The target is CDP-6-deoxy-delta-3,4-glucoseen reductase from Pseudomonadota, possibly a single domain of it.

Target sequence: MNASVIALDRLLDERRVWKGQAQKTPSSSQPSGHSRLDASLPSGGWPEAALSEILLPRPGLGELQLLWPTLARLSQAGERLLLIAPPFLPYAPAWQLAGIDLHCLEIVHANEEDALWAAEQCLRSGSCGAVLCWPEHASDRALRRLQVAAETGQTLGFAYRPASAAHNPSPAALRLLLEGPAQVRVLKCRGGLAPARAIAL

Starting nanobody, numbered sequentially along the chain: QVQLVESGGGLVQAGGSLRLSCAASGFTIRYTIMYWYRQAPGKEREWVAAILSGIGFTEYADSVKGRFTISRDNAKNTVYLQMNSLKPEDTAVYYCYVSLRGSYWGQGTQVTVSA

Structure prediction before any mutation:
């Protein structure tokens, strides 16, 4: 990614924050499938063509189930789903029971640096419905690349990161913190004020 | 056990072409990123090309763009590097590489491009 792309992304973000004005956020065509979460987000669903971060203190807090409705919807529409370097072996029956068409599911195994490259390529291509990655140690620059790639390819990006990442700013359009099973806090949402209270899914 | 075996190297005149193959065993390339690297005498090993084997997206080092093409045949579990318009500076040992839980390299195949 060249410097002109990075500079433009930074300028757009700074202009939005600097203005400080409330704007009506267009409705998203990408519902999360969790009615309370969708009602709490400015766009009523996942931000379009953007990166959303899902932060969690440990695996097993429903982080995959958070995305089940989205992944089911996309795969049933024939959209490709990419899992980039997942830290687990997907258990196929669970995904099928969630309504996900496994023919649409592709997995890429790689180390963290190569996984970031792969995620960027898949997002930028515009050939995928969603790209899921687990960038545990991603720099701000790497996350900006993913956000820009999602915008370019008009693709949903999901980055699972440790809860400690909440201590640092992020270019992602949405940041969610899993506080427990079926309990999510919105840390950042583009286009509106983050809800003060955690949301029961 | 992960193994990568390169073949197809040789001596070729400048402007010529060669096709390298990398046969993989012990894993399925479809679910990985496959790479070609090269190492010229007295130089550090450098990246040449990459392919997301399942999807087919590719990327190349600037020095080879437009001349080299990486491809794969998932059914044969094999990755290829088509090298066209070869130059003497392409002379190197070419290595196939995959990053999984560890780093796995092939033994390499020599490509020599004479003026």
């Amino acid at each position: 990614m060249n410097a002109s792309v990075i500079a433009l992304d930074r300028l757009l973000d700074e202009r939005r924050v600097w203005k400080g004005q409330a704007q009506k956020t267009p409705s998203s065509s990408q519902p999360s499938g969790h009615s309370r979460l969708d009602a709490s987000l400015p766009s009523g669903g996942w931000p379009e063509a953007a990166l959303s971060e899902i932060l969690l203190p440990r695996p097993g807090l429903g982080e995959l189930q958070l995305l089940w409705p989205t992944l089911a919807r996309l795969s049933q529409a024939g959209e490709r789903l990419l899992l980039i370097a997942p830290p687990f072996l997907p258990y196929a029956p669970a995904w099928q029971l969630a309504g996900i068409d496994l023919h649409c599911l592709e997995i890429v195994h790689a180390n963290e640096e190569d996984a970031l490259w792969a995620a960027e390529q898949c997002l930028r291509s515009g050939s995928c419905g969603a790209v899921l990655c687990w960038p545990e140690h991603a720099s701000d620059r790497a996350l900006r690349r993913l956000q820009v790639a999602a915008e370019t390819g008009q693709t949903l990006g999901f980055a699972y990161r440790p809860a400690s990442a909440a201590h640092n700013p992020s270019p992602a359009a949405l940041r969610l913190l899993l506080e427990g099973p079926a309990q999510v806090r919105v840390l950042k949402c583009r286009g509106g004020l983050a809800p003060a209270r955690a949301i029961a899914l | 056990q992960v193994q990568l075996v390169e073949s197809g190297g040789g001596l070729v005149q400048a402007g010529g072409s060669l096709r390298l193959s990398c046969a993989a065993s012990g894993f399925t390339i479809r679910y990985t990123i496959m790479y070609w690297y090269r190492q010229a005498p007295g130089k550090e090993r450098e990246w040449v090309a990459a392919i997301l084997s399942g999807i087919g997206f590719t990327e190349y080092a600037d020095s080879v763009k437009g001349r080299f093409t990486i491809s794969r045949d998932n059914a044969k579990n094999t990755v290829y590097l088509q090298m066209n318009s070869l130059k003497p500076e392409d002379t190197a040992v070419y290595y196939c590489y995959v990053s999984l839980r560890g780093s796995y390299w092939g033994q390499g195949t020599q490509v020599t491009v004479s003026a």

All structures and binding effects here are model predictions, not experimental findings.

The first design makes the edit Ile33Thr in the nanobody's CDR1. The starting design has no reliable placement on the target, so Ile33 has no assignable partners. The edit is predicted to impair binding. The smaller, more polar threonine leaves the placement just as uncertain, and the start remains the incumbent.

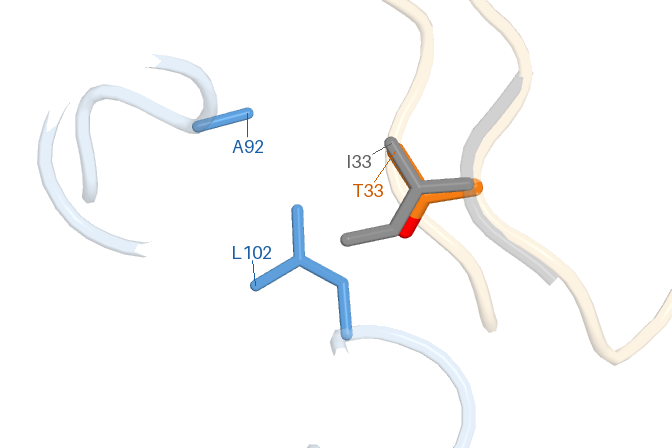
Ile33Thr near target Ala92 and Leu102, with the old binder laid onto the new pose, the old side chain gray, the new one orange and target residues blue. Dashes in these pictures mark polar contacts in a single prediction; the text goes by what most predictions agree on, which may be fewer bonds.

Tyr97Ile + Leu100Met alters two CDR3 residues, neither with known contacts. Predicted affinity is about the same. The complex stays unresolved, so little can be learned about either edit, and neither is kept.

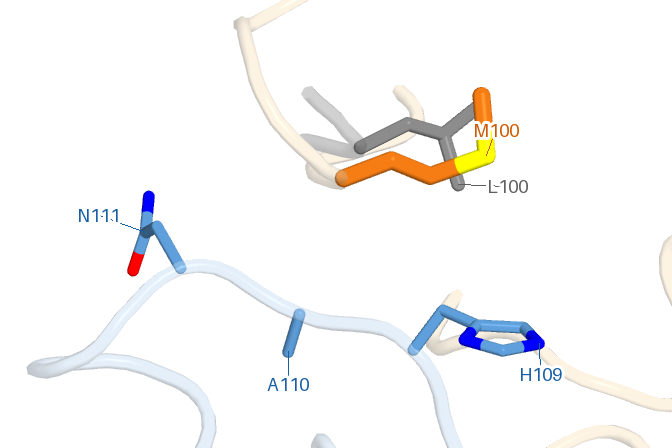
Leu100Met with target His109, Ala110 and Asn111.

Arg30Asp reverses a charge in CDR1, where the arginine has no established partner. Computed binding goes down. Without a dependable pose there are no contacts to explain the loss, and Arg30 stays.

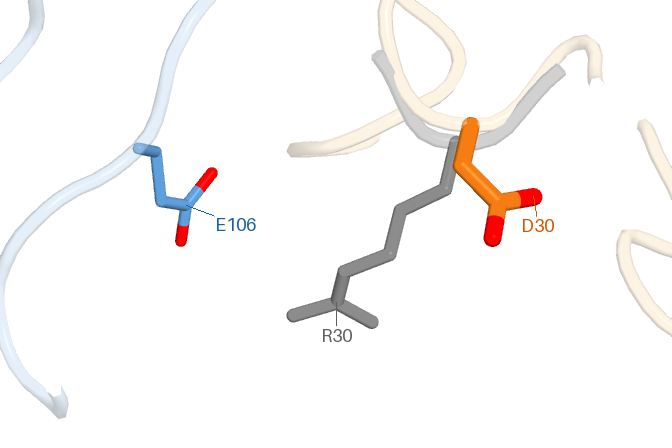
Arg30Asp with target Glu106.

Ile33Arg + Leu52Ile puts a charge into CDR1 and moves a side-chain branch in CDR2, again at positions without defined contacts. The pair is predicted to weaken binding and is dropped. The binder is still not reliably placed, and the two effects cannot be separated.

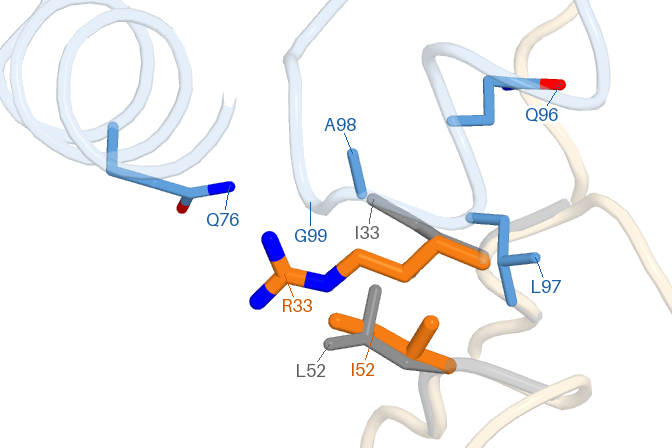
Ile33Arg + Leu52Ile near target Gln76 and Gln96 through Gly99, with the old binder laid onto the new pose.

Tyr31Gln replaces a CDR1 aromatic, whose partners are unknown, with a flexible amide. Predicted affinity is higher, and this design becomes the incumbent. The binder now takes a definite position, with the backbone of Gln31 hydrogen-bonded to the backbone of target His109. That bond does not use the side chain, so glutamine may simply let the loop approach more easily than the bulky ring does.

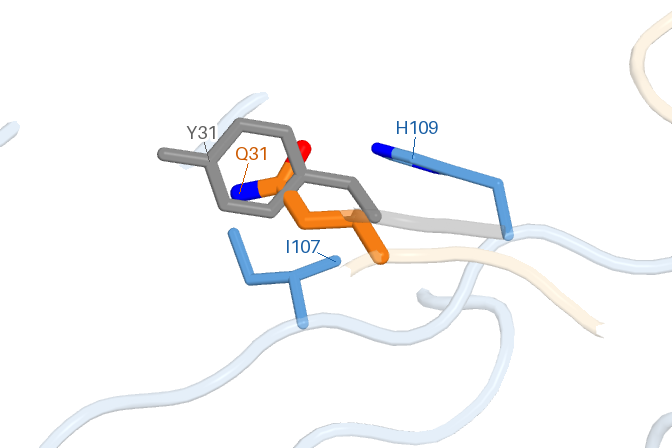
Tyr31Gln with target Ile107 and His109.

Ile55Pro edits a CDR2 residue that rests against target Leu82 and Cys122. Computed binding goes down sharply, and the pose becomes uncertain. Proline has less nonpolar reach and constrains the backbone, either of which could unseat the loop. Ile55 stays.

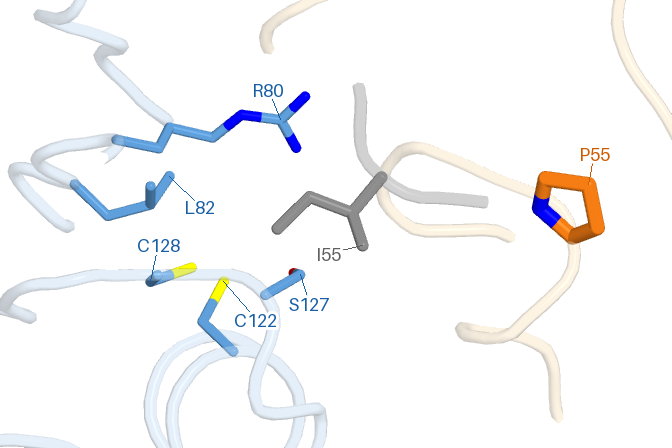
Ile55Pro, laid onto the earlier design's pose, with target Arg80, Leu82, Cys122, Ser127 and Cys128.

Leu52Phe enlarges the CDR2 side chain that touches target Val108, Trp117 and Ala118. Predicted binding is essentially unchanged. The ring keeps Trp117 and Ala118 and trades Val108 for Gln121 and Cys122. Nearby, binder Ile33 gains target Val108 but loses Asp114, while binder Ile55 exchanges Cys122 for Glu106. The extra bulk seems to redistribute contacts without net benefit, and Leu52 is retained.

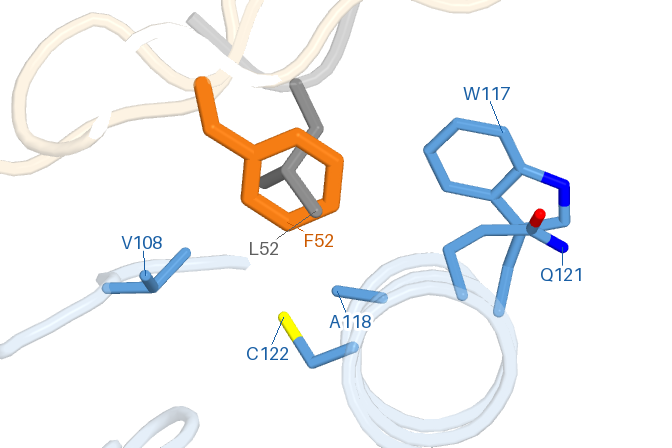
Leu52Phe with target Val108, Trp117, Ala118, Gln121 and Cys122.

Ser99Ile changes the CDR3 serine that hydrogen-bonds to target Asn111. The edit is predicted to impair binding severely, and the model can no longer place the binder with confidence. Isoleucine cannot make the side-chain hydrogen bond, and its branch close to the backbone may fit this loop poorly. The incumbent stands.

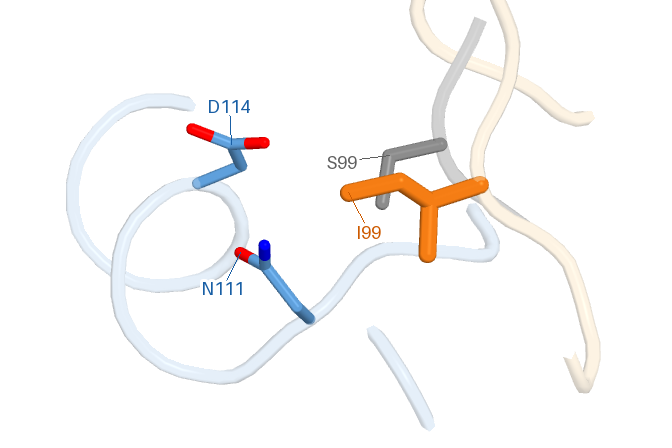
Ser99Ile with target Asn111 and Asp114.

In Ile33Tyr + Ile55Gln, the first isoleucine lies against target Asp114 and Trp117, and the second against Leu82 and Cys122. Predicted affinity is far lower, with no reliable pose, so both edits are discarded. Crowding at binder position 33 or polarity at 55 could be responsible, but this design does not isolate either.

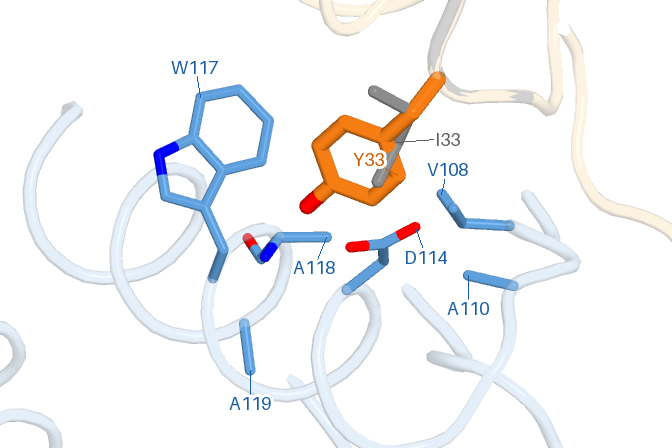
Ile33Tyr, laid onto the earlier design's pose, with target Val108, Ala110, Asp114, Trp117, Ala118 and Ala119.

Ser99Tyr puts an aromatic ring in place of the serine bonded to target Asn111. This is predicted to strengthen binding, giving a new incumbent. Tyr99 lies across target Ala110 and Asn111. Binder Tyr35 and Leu100 gain contacts with target Asp114 and His109 respectively, while binder Ile55 loses Leu82 and Phe57 loses Ser125. The serine's hydrogen bond is evidently replaceable, perhaps because a flat ring covers this target loop in a way that branched isoleucine cannot.

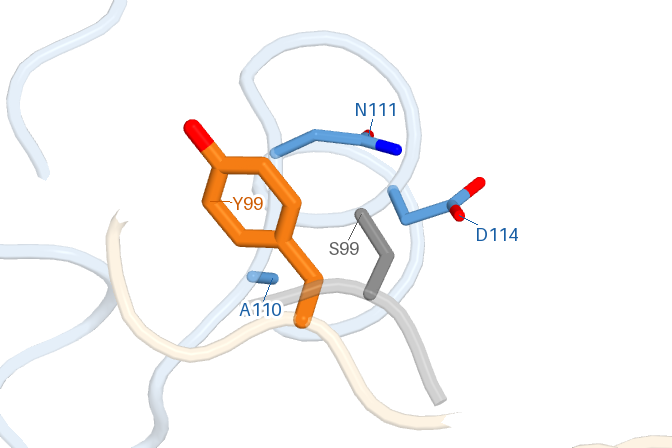
Ser99Tyr with target Ala110, Asn111 and Asp114.

Ile55Val removes one carbon from a side chain that now touches target Gln121 and Cys122. Computed binding goes down. Valine only grazes target Arg80, and a regained contact between binder Phe57 and target Ser125 does not compensate. Valine is probably too short to reach the helix, so isoleucine is kept.

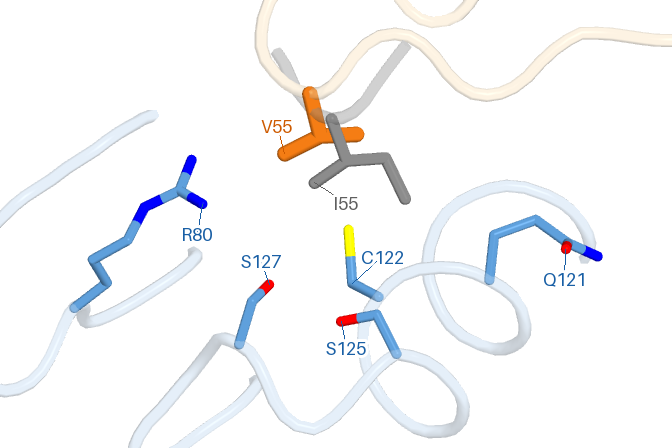
Ile55Val with target Arg80, Gln121, Cys122, Ser125 and Ser127.

Tyr99Asp swaps the ring covering target Ala110 and Asn111 for a small acid. The edit is predicted to weaken binding greatly, and the placement becomes unreliable. Since serine holds a pose here, small size alone is an unlikely cause, and the negative charge may sit badly near target Asp114. Tyr99 stays.

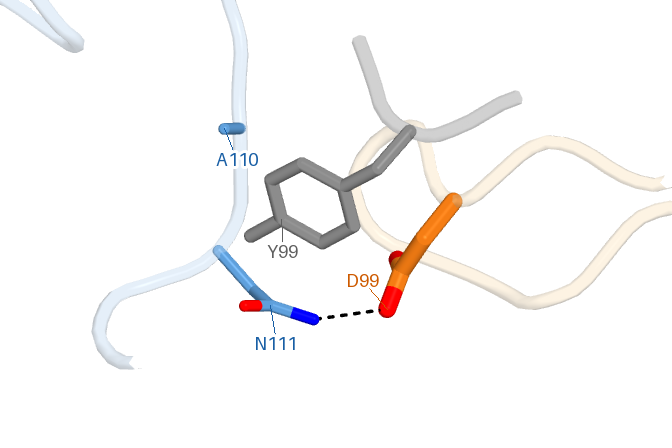
Tyr99Asp with target Ala110 and Asn111.

Leu100Tyr edits the neighboring CDR3 residue, which leans on target His109. Predicted affinity is higher, and the tyrosine is carried forward. Its partner is still His109, so the gain may come from the quality of the contact, with an aromatic ring offering histidine a broader, flatter surface than leucine does.

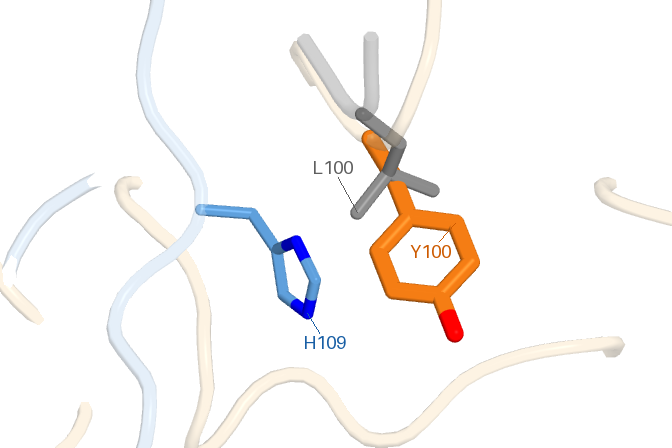
Leu100Tyr with target His109.

Tyr100Gln exchanges that ring beside target His109 for an amide. Computed binding drops steeply. Glutamine also touches His109, so the identity of the partner does not explain the result. Across leucine, tyrosine and glutamine, the likeliest reading is that this site rewards nonpolar surface, especially a ring. Tyr100 is retained.

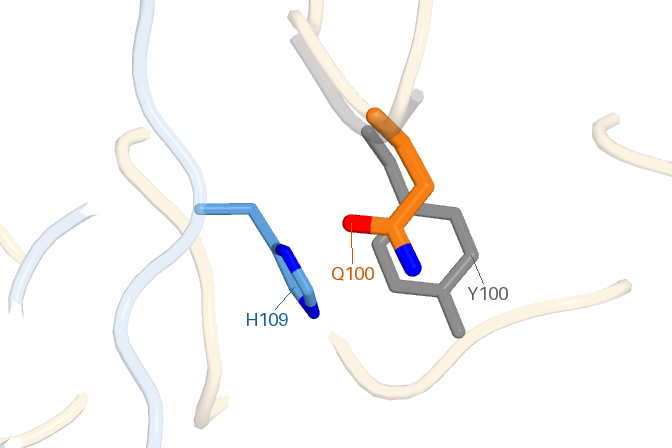
Tyr100Gln with target His109.

Ile55Leu reshapes the side chain against target Gln121 and Cys122 without changing its size. Predicted affinity holds roughly level. Leucine keeps Cys122 and meets Arg80 in place of Gln121, while binder Phe57 gains target Ser125 and loses Trp117. Set beside valine, this suggests that reach matters more than the branching pattern. The incumbent keeps Ile55.

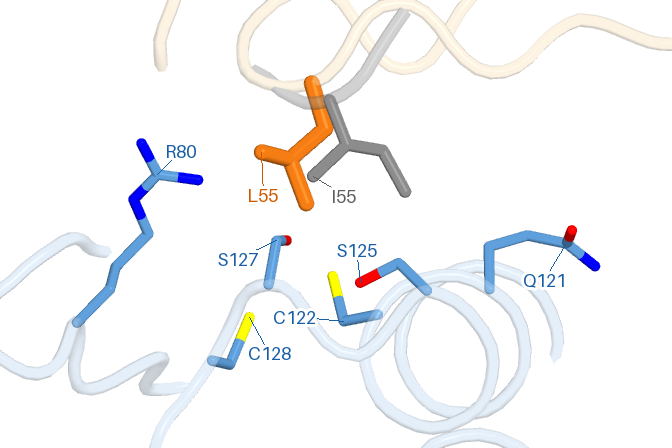
Ile55Leu with target Arg80, Gln121, Cys122, Ser125, Ser127 and Cys128.

Gly54Val + Phe57Ile changes two CDR2 residues: the glycine only brushes target Arg80, and the phenylalanine contacts Trp117 and Gln121. The pair is predicted to improve binding, and the design becomes the incumbent. Val54 nestles against target Leu82, Glu106 and Val108. Ile57 keeps only Gln121, and binder Glu59 loses its hydrogen bond to target Trp117. Filling a largely nonpolar gap at position 54 is a plausible source of the gain, though neither edit is tested alone.

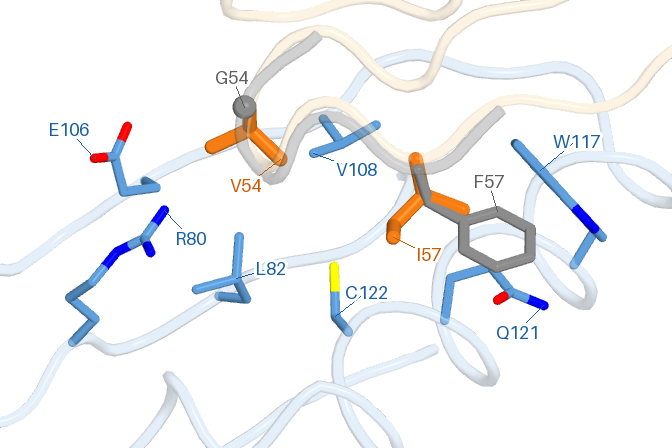
Gly54Val + Phe57Ile with target Arg80, Leu82, Glu106, Val108, Trp117, Gln121 and Cys122.

Gln31Leu removes the amide from the CDR1 residue that touches target Ile107 and pairs backbones with His109. Predicted affinity is lower. Leucine preserves both interactions, but binder Leu52 loses target Val108, and binder Val54 loses Glu106 and Val108. The cost therefore appears indirect, possibly a small shift that lifts CDR2 off the target strand. Gln31 stays.

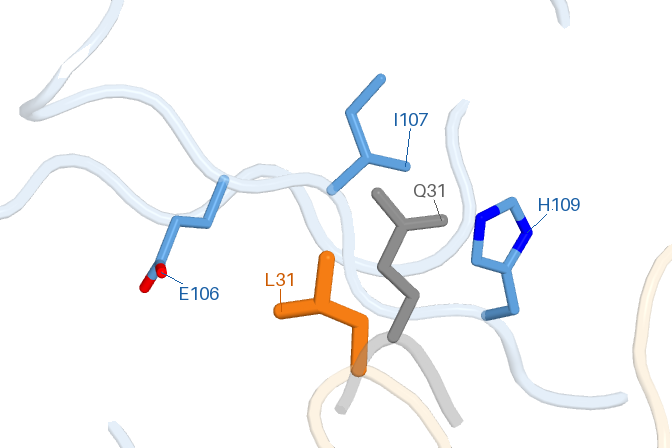
Gln31Leu with target Glu106, Ile107 and His109.

The best design overall carries Tyr31Gln + Gly54Val + Phe57Ile + Ser99Tyr + Leu100Tyr. Its predicted binding is far stronger than that of the start, and its interface is modelled with confidence.

Final sequence: QVQLVESGGGLVQAGGSLRLSCAASGFTIRQTIMYWYRQAPGKEREWVAAILSVIGITEYADSVKGRFTISRDNAKNTVYLQMNSLKPEDTAVYYCYVYYRGSYWGQGTQVTVSA

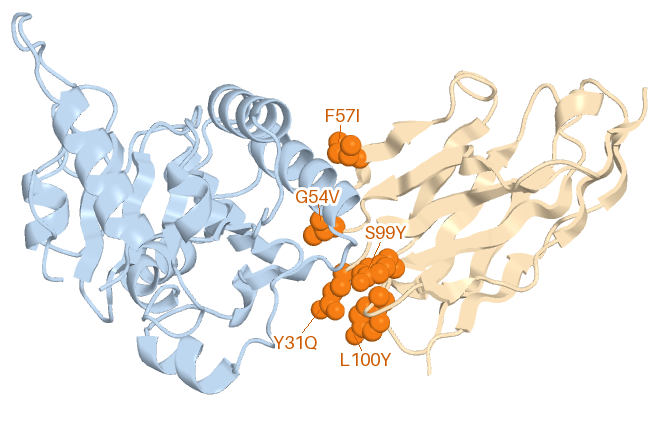
The final complex, with the target pale blue, the binder pale orange and the side chains that differ from the start as orange spheres.

Against this target, the predictions favor a binder that spans the strand from Glu106 to Val108, the loop after it and the helix running from Asp114 through Cys122. In CDR1 they favor glutamine at 31 over tyrosine or leucine, with its backbone bonded to target His109. Binder Arg30 forms a salt bridge with target Glu106, despite lying near the like-charged Arg80. Binder Ile33 rests on target Asp114 and Trp117, and binder Tyr35 hydrogen-bonds to Asp114.

In CDR2 the predictions favor nonpolar side chains: leucine or phenylalanine at 52 against target Trp117 and Ala118, and isoleucine or leucine at 55 to reach Cys122. Val54, against target Leu82, Glu106 and Val108, and Ile57, against Gln121, are supported only as a pair. In CDR3 they favor tyrosines at 99 and 100, covering target His109 through Asn111.

The predictions disfavor proline or valine at binder position 55, isoleucine or aspartate at 99, and glutamine at 100. Aspartate at 30 and threonine at 33 also fare worse, although both are tested only before a reliable pose emerges.